The starting design is a 68-residue minibinder that lays two helices against a bacterial histidine phosphatase family protein.

Target sequence: MGCNSSGRNRQATSVRYGLAVTIFLARHAHAGKRSEWVGDDEVRPLSPRGQQQAIDLLAVIDHAPVGVILSSPFVRCVQTVEPLSASIGVPITAHDAFTEGASPDAAYALLLALDEVDGLACSHGDLIPPLLKQLVADGMDSDGPLIDQKGSVWIIETRNGRPFRGRYVPPTS

Starting design: MNPLGRPYTREDFRFIVLTFAQAVAEVLKAAEAYEKKKGRKLNKGEKAIKSQAIQDLKDIFRAIKKQG

In silico complex, binder last:
């Protein structure tokens, strides 16, 4: 019996950093049809369905504290987090690390840094899958397959700066 | 003991996180400026230097927050 129940409390030093914190990784909500959009893709906005999904994000967050909102600068990403930003009074910080086509190294560093403030990052379908793979590689126990539908949110629990558990919340229709 | 002489508040951590994000933005901006100066994308070794700079910032950020 070499476990902690034998009076050896080998986990006492981890209590300083042992609090679980939640961060959020969202994919932008449903956007308008490409065939109906005239202009650069960076400014293609949410569809009416996507606008409702952005409002529904508040229910997914469910009053959890959110101290920082980082977003791809693409309009559809910013719009996805605008209702949350307005509701909780936290400004949206646009950041190129989360843009479409970005390499995942900077985005991953920023995503994990949000653990101190229960922050949220909003990004795209090309970047989120490699971020999820890196989270799993760093210890995240995933509740299911690593998918990222438009308008979905990964709820990521961290401990001592490391990912611990991930829960997928699909978009509300 | 952190440099503030008191426990970090939520607003202190928000400031620290946003300062870290700005530092990462400067690395990305510097990498872009270097590519423009060279007229080409970063090669394998240069990408490794960029990634190491981001990792170093992450390590500094973690050290600072451990003091709170």
């Amino acid at each position: 019996m070499g476990c902690n129940s034998s009076g050896r409390n080998r986990q006492a030093t981890s209590v300083r950093y042992g609090l679980a914190v939640t961060i959020f990784l969202a994919r932008h909500a449903h956007a308008g049809k490409r065939s109906e959009w005239v202009g650069d893709d960076e400014v293609r906005p949410l569809s009416p369905r996507g606008q409702q999904q952005a409002i529904d994000l508040l229910a997914v967050i469910d009053h959890a504290p959110v101290g920082v909102i980082l977003s791809s600068p693409f309009v559809r990403c910013v719009q996805t987090v605008e209702p949350l930003s307005a509701s909780i009074g936290v400004p949206i910080t646009a950041h190129d690390a989360f843009t479409e086509g970005a390499s995942p190294d900077a985005a991953y560093a920023l995503l994990l840094a949000l653990d101190e403030v229960d922050g949220l990052a909003c990004s795209h379908g090309d970047l989120i899958p490699p971020l999820l793979k890196q989270l799993v590689a760093d210890g995240m126990d995933s509740d299911g397959p690593l998918i990222d539908q438009k308008g979905s949110v990964w709820i990521i629990e961290t401990r001592n700066g490391r990912p611990f558990r991930g829960r997928y919340v699909p978009p509300t229709s | 003991m952190n440099p503030l002489g008191r426990p970090y508040t939520r607003e202190d951590f928000r400031f620290i996180v946003l300062t870290f994000a700005q530092a990462v933005a400067e690395v990305l901006k510097a990498a872009e400026a270097y590519e423009k100066k060279k007229g080409r994308k970063l090669n394998k070794g240069e990408k490794a230097i960029k990634s190491q700079a981001i990792q170093d910032l992450k390590d500094i950020f973690r050290a600072i927050k451990k003091q709170g």

All structures and binding effects described here are computed, not measured.

The binder's first helix runs from target Val68, Val117 and Asp118 at one end to His95 and Ala97 at the other. Its second helix follows the target helix spanning Asp105 to Asp115. Each mutant is made from, and compared with, the baseline, meaning the best design so far.

## Mutant 1: Val24Gly

Val24Gly removes a first-helix side chain that rests against target His95 and Leu110. It renders the binder far less potent in predicted binding. No reliable pose emerges, probably because glycine both gives up nonpolar contact and loosens the helix.

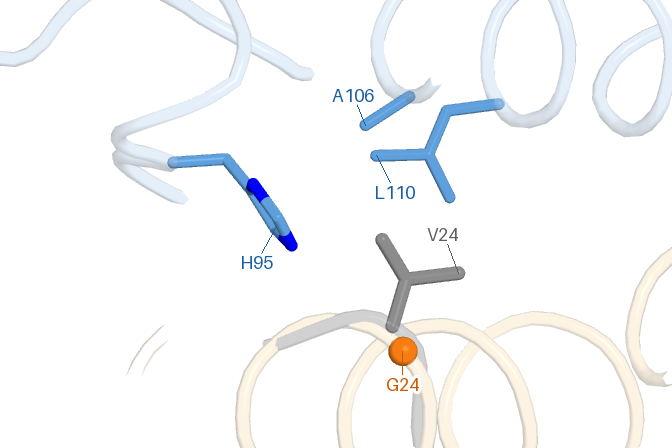
Val24Gly laid onto the baseline pose, with the old side chain gray, the new residue orange, and target His95, Ala106 and Leu110 blue. These views use one predicted model apiece and draw its polar contacts as dashes; the text counts only contacts that most of the models share.

## Mutant 2: Ala21Val

Binder Ala21, in the first helix, hydrogen-bonds through its backbone to target His95. Carrying Ala21Val, the binder is predicted to form a weaker interaction than the baseline. The valine meets target Leu70 in a different pose, suggesting that the original arrangement has little room for a larger side chain.

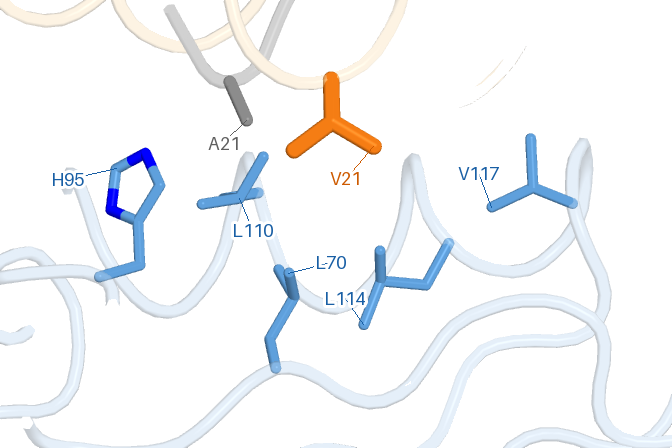
Ala21Val with target Leu70, His95, Leu110, Leu114 and Val117.

## Mutant 3: Arg14Phe

Binder Arg14, in the first helix, hydrogen-bonds to the backbone of target Gly67 and lies against Val68. In predicted binding, Arg14Phe is a large step backward.

The ring touches target Val68, Leu70 and Thr93, but the pose shifts. Binder Val17 trades target Val117 for Ala113, binder Ala21 takes over from Phe20 against target Leu110, and binder Leu18 leaves target Val68. The hydrogen bond, which a phenyl ring cannot supply, likely helps hold the helix in register.

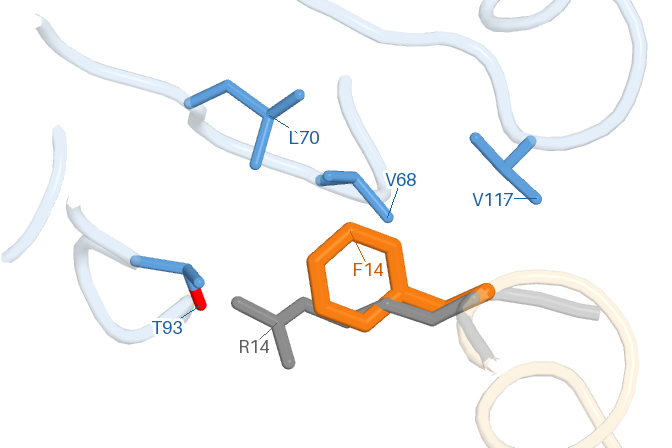
Arg14Phe with target Val68, Leu70, Thr93 and Val117, the baseline laid onto the new pose.

## Mutant 4: Phe61Gly

Binder Phe61, in the second helix, leans on target Ala113. When you put Phe61Gly into the binder, predicted affinity falls sharply.

Glycine makes no lasting contact, and the binder shifts. Its Arg14 gains packing against target Gly67 and Val117, and its Val17 against Glu116. However, binder Arg10, Phe13 and Phe20 lose target Asp118, Glu116 and Ala109, respectively. The ring may therefore brace both helices in position.

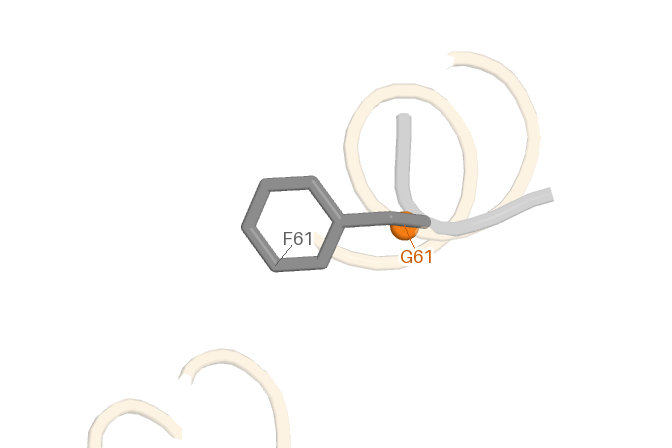
Phe61Gly, with the baseline laid onto the new pose and no target residue near enough to draw.

## Mutant 5: Lys65Asn

Binder Lys65, late in the second helix, forms salt bridges with target Asp115 and Glu116. The Lys65Asn change badly hurts modelled binding. The binder has no dependable placement, plausibly because short, neutral asparagine cannot pair with this acidic patch as lysine does.

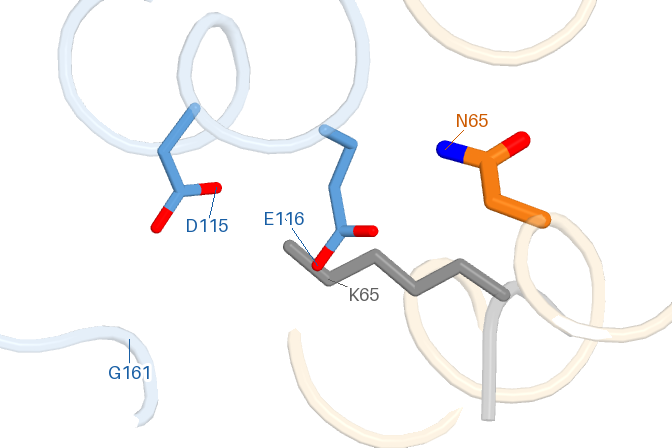
Lys65Asn with target Asp115, Glu116 and Gly161.

## Mutant 6: Ile54Lys

Binder Ile54, in the second helix, covers target Ala106. With Ile54Lys, the modelled complex seems much more loosely bound. Its geometry is uncertain, but burying a charge against a small nonpolar residue is likely to be costly.

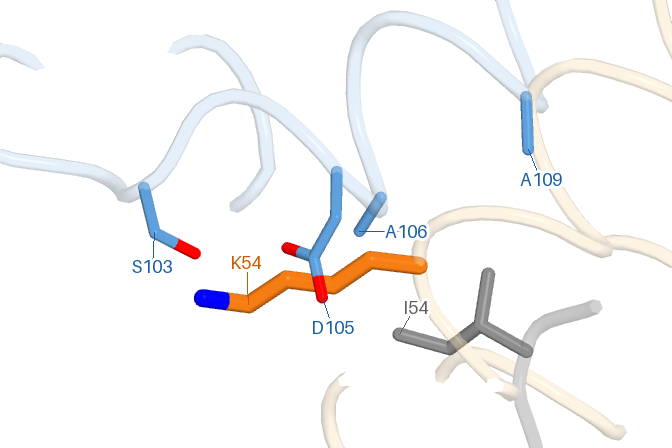
Ile54Lys laid onto the baseline pose, with target Ser103, Asp105, Ala106 and Ala109.

## Mutant 7: Arg10Leu

Binder Arg10, early in the first helix, lies along target Val117 and forms a salt bridge with Asp118. Arg10Leu is predicted to render the binder far less potent at binding. No clear pose results, which suggests that nonpolar contact cannot stand in for the charge pair.

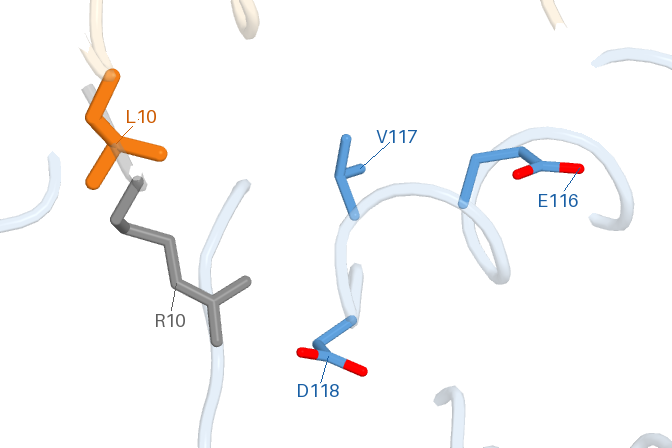
Arg10Leu with target Glu116, Val117 and Asp118.

## Mutant 8: Ala25Ser

Binder Ala25, in the first helix, only grazes target His95. Carrying Ala25Ser, the binder forms a much weaker computed interaction than the baseline. It cannot be placed reliably, and so faint a contact does not explain the loss, although serine's polarity and lower helix propensity may contribute.

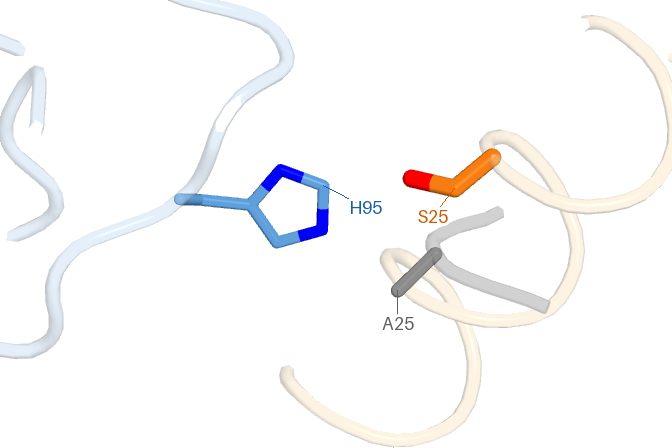
Ala25Ser beside target His95.

## Mutant 9: Lys50Ile

Binder Lys50, in the second helix, just brushes target Ser103. In predicted binding, Lys50Ile is an improvement, and it is carried forward as the new baseline.

The isoleucine has no consistent target partner, and binder Phe61 loses touch with target Ala113, so the contacts do not account for the gain. An effect on the binder's own structure is one possibility.

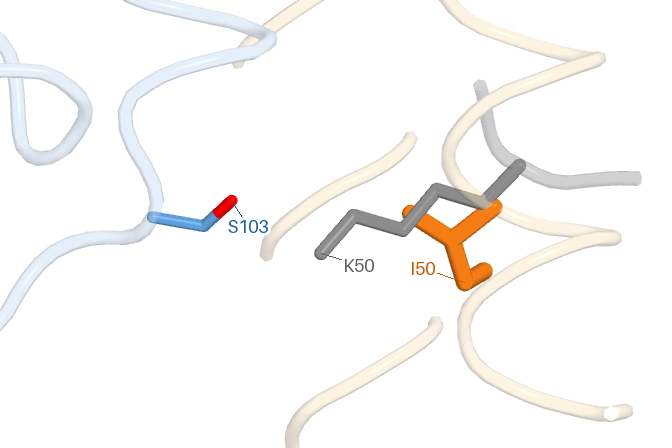
Lys50Ile near target Ser103.

## Mutant 10: Leu28Val

Binder Leu28, in the first helix, reaches target Ala97 and Ala106. When you put Leu28Val into the new baseline, expected affinity drops steeply. The pose is unresolved. Valine is probably too short to reach both alanines, and its branching close to the backbone suits a helix less well.

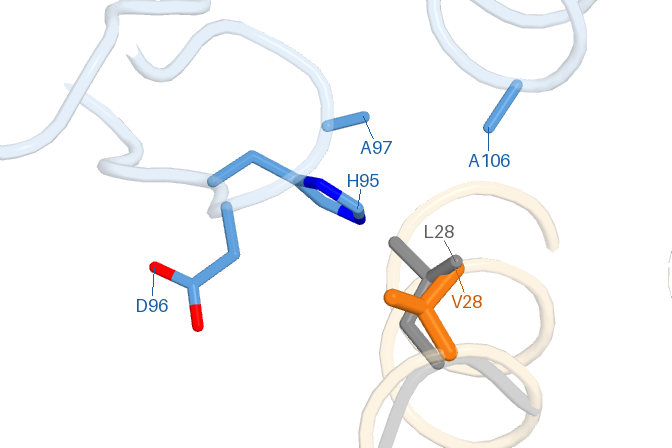
Leu28Val laid onto the baseline pose, with target His95, Asp96, Ala97 and Ala106.

## Mutant 11: Arg10Leu on the Lys50Ile baseline

In this baseline, binder Arg10 pairs with target Asp118, lies against Pro65 and Val117, and hydrogen-bonds to the backbones of those two. The Arg10Leu change severely hurts predicted binding. Neither background gives a trustworthy pose with leucine, supporting the idea that arginine's charged tip anchors this end of the helix.

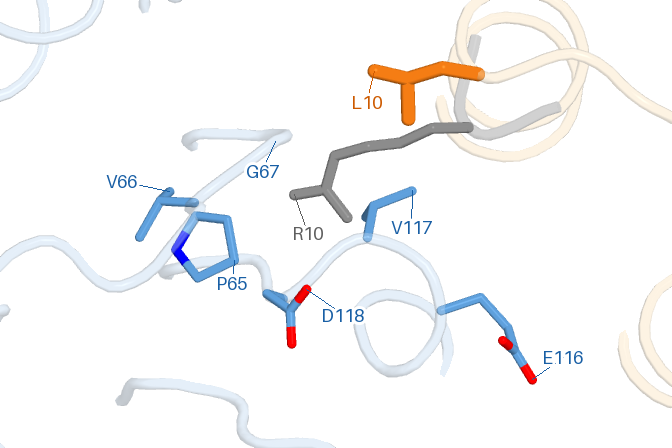
Arg10Leu laid onto the baseline pose, with target Pro65 to Gly67 and Glu116 to Asp118.

## Mutant 12: Ala21Glu

Binder Ala21 still makes its backbone hydrogen bond to target His95. With Ala21Glu, the computed complex seems far more loosely bound. No convincing arrangement appears. Like valine, glutamate probably crowds the site, and a charge near target Leu70 and Leu110 may add a further penalty.

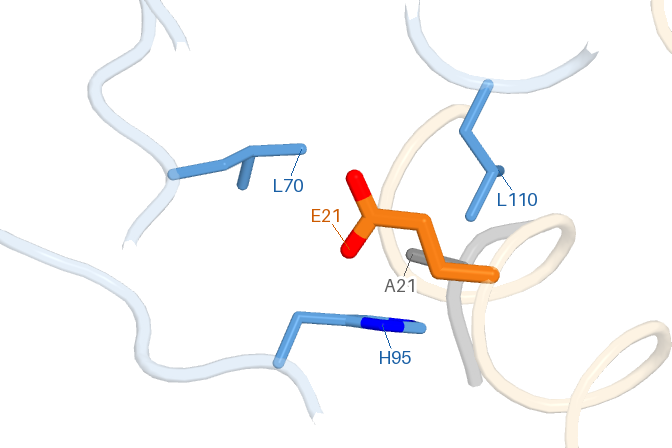
Ala21Glu with target Leu70, His95 and Leu110.

## Mutant 13: Tyr8Glu

Binder Tyr8 sits in the loop before the first helix and makes no persistent target contact. Tyr8Glu renders the binder much less potent in modelled binding. Its placement becomes uncertain, and the contacts offer no explanation. The ring may support the binder's own fold.

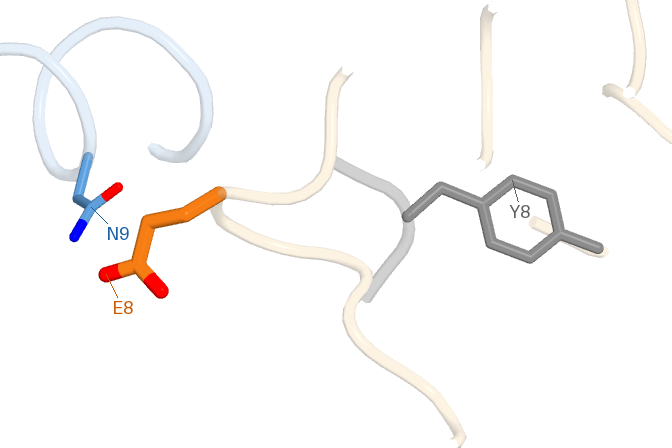
Tyr8Glu laid onto the baseline pose, with target Asn9.

## Mutant 14: Phe20Trp

Binder Phe20, in the first helix, nestles against target Ala109, Leu110 and Ala113. Carrying Phe20Trp, the binder is predicted to interact far more weakly than the baseline. There is no well-defined pose, perhaps because the larger indole overfills a space that fits a phenyl ring.

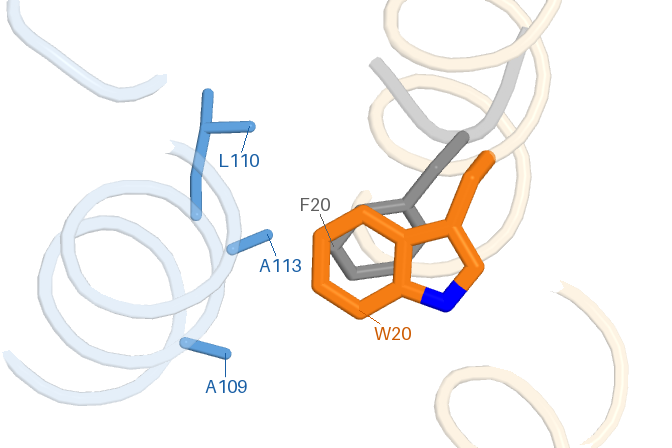
Phe20Trp with target Ala109, Leu110 and Ala113.

## Mutant 15: Lys58Tyr

Binder Lys58, in the second helix, makes only glancing contact with target Ala109 and Leu112. In predicted binding, Lys58Tyr improves on the baseline, and it is kept.

The tyrosine settles against target Ala109, Leu112 and Ala113. Binder Phe61 regains target Ala113, binder Arg62 hydrogen-bonds to the backbone of target Leu112, and binder Glu32 no longer sits close to the like charge of target Asp96. The ring likely covers this nonpolar helix face better than lysine can.

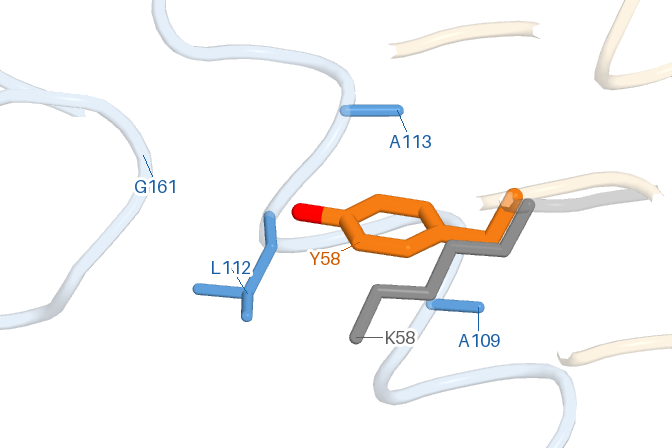
Lys58Tyr with target Ala109, Leu112, Ala113 and Gly161.

## The resulting design

The best design overall carries Lys50Ile/Lys58Tyr. It is predicted to bind far better than the starting design, and its interface is modelled with confidence.

Final sequence: MNPLGRPYTREDFRFIVLTFAQAVAEVLKAAEAYEKKKGRKLNKGEKAIISQAIQDLYDIFRAIKKQG

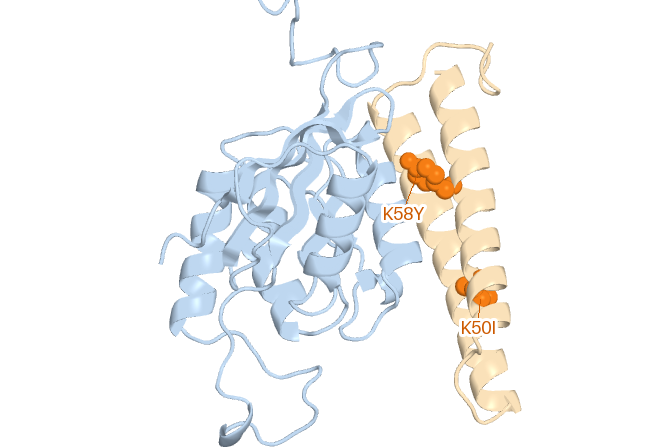
The final complex, with the target pale blue, the binder pale orange and the Lys50Ile/Lys58Tyr side chains as orange spheres.

## What the target wants

The predictions favor a closely fitted nonpolar center over target Ala106, Ala109, Leu110, Leu112 and Ala113. Binder Phe20, Val24 and Leu28 supply it from the first helix, and Ile54, Tyr58 and Phe61 from the second. Beside target His95, alanine is preferred to every replacement tried at binder positions 21 and 25.

Around that center, they favor long, positively charged side chains. Binder Arg10 pairs with target Asp118, binder Arg14 bonds to the backbone of target Gly67, and binder Arg62 and Lys65 pair with target Asp115. Binder Tyr8 and Ile50 are also worth keeping, despite lacking regular target contacts.

The predictions argue against neutralizing binder positions 10, 14 or 65, placing charge at 8, 21 or 54, shrinking 24, 28 or 61, and enlarging 20 or 21.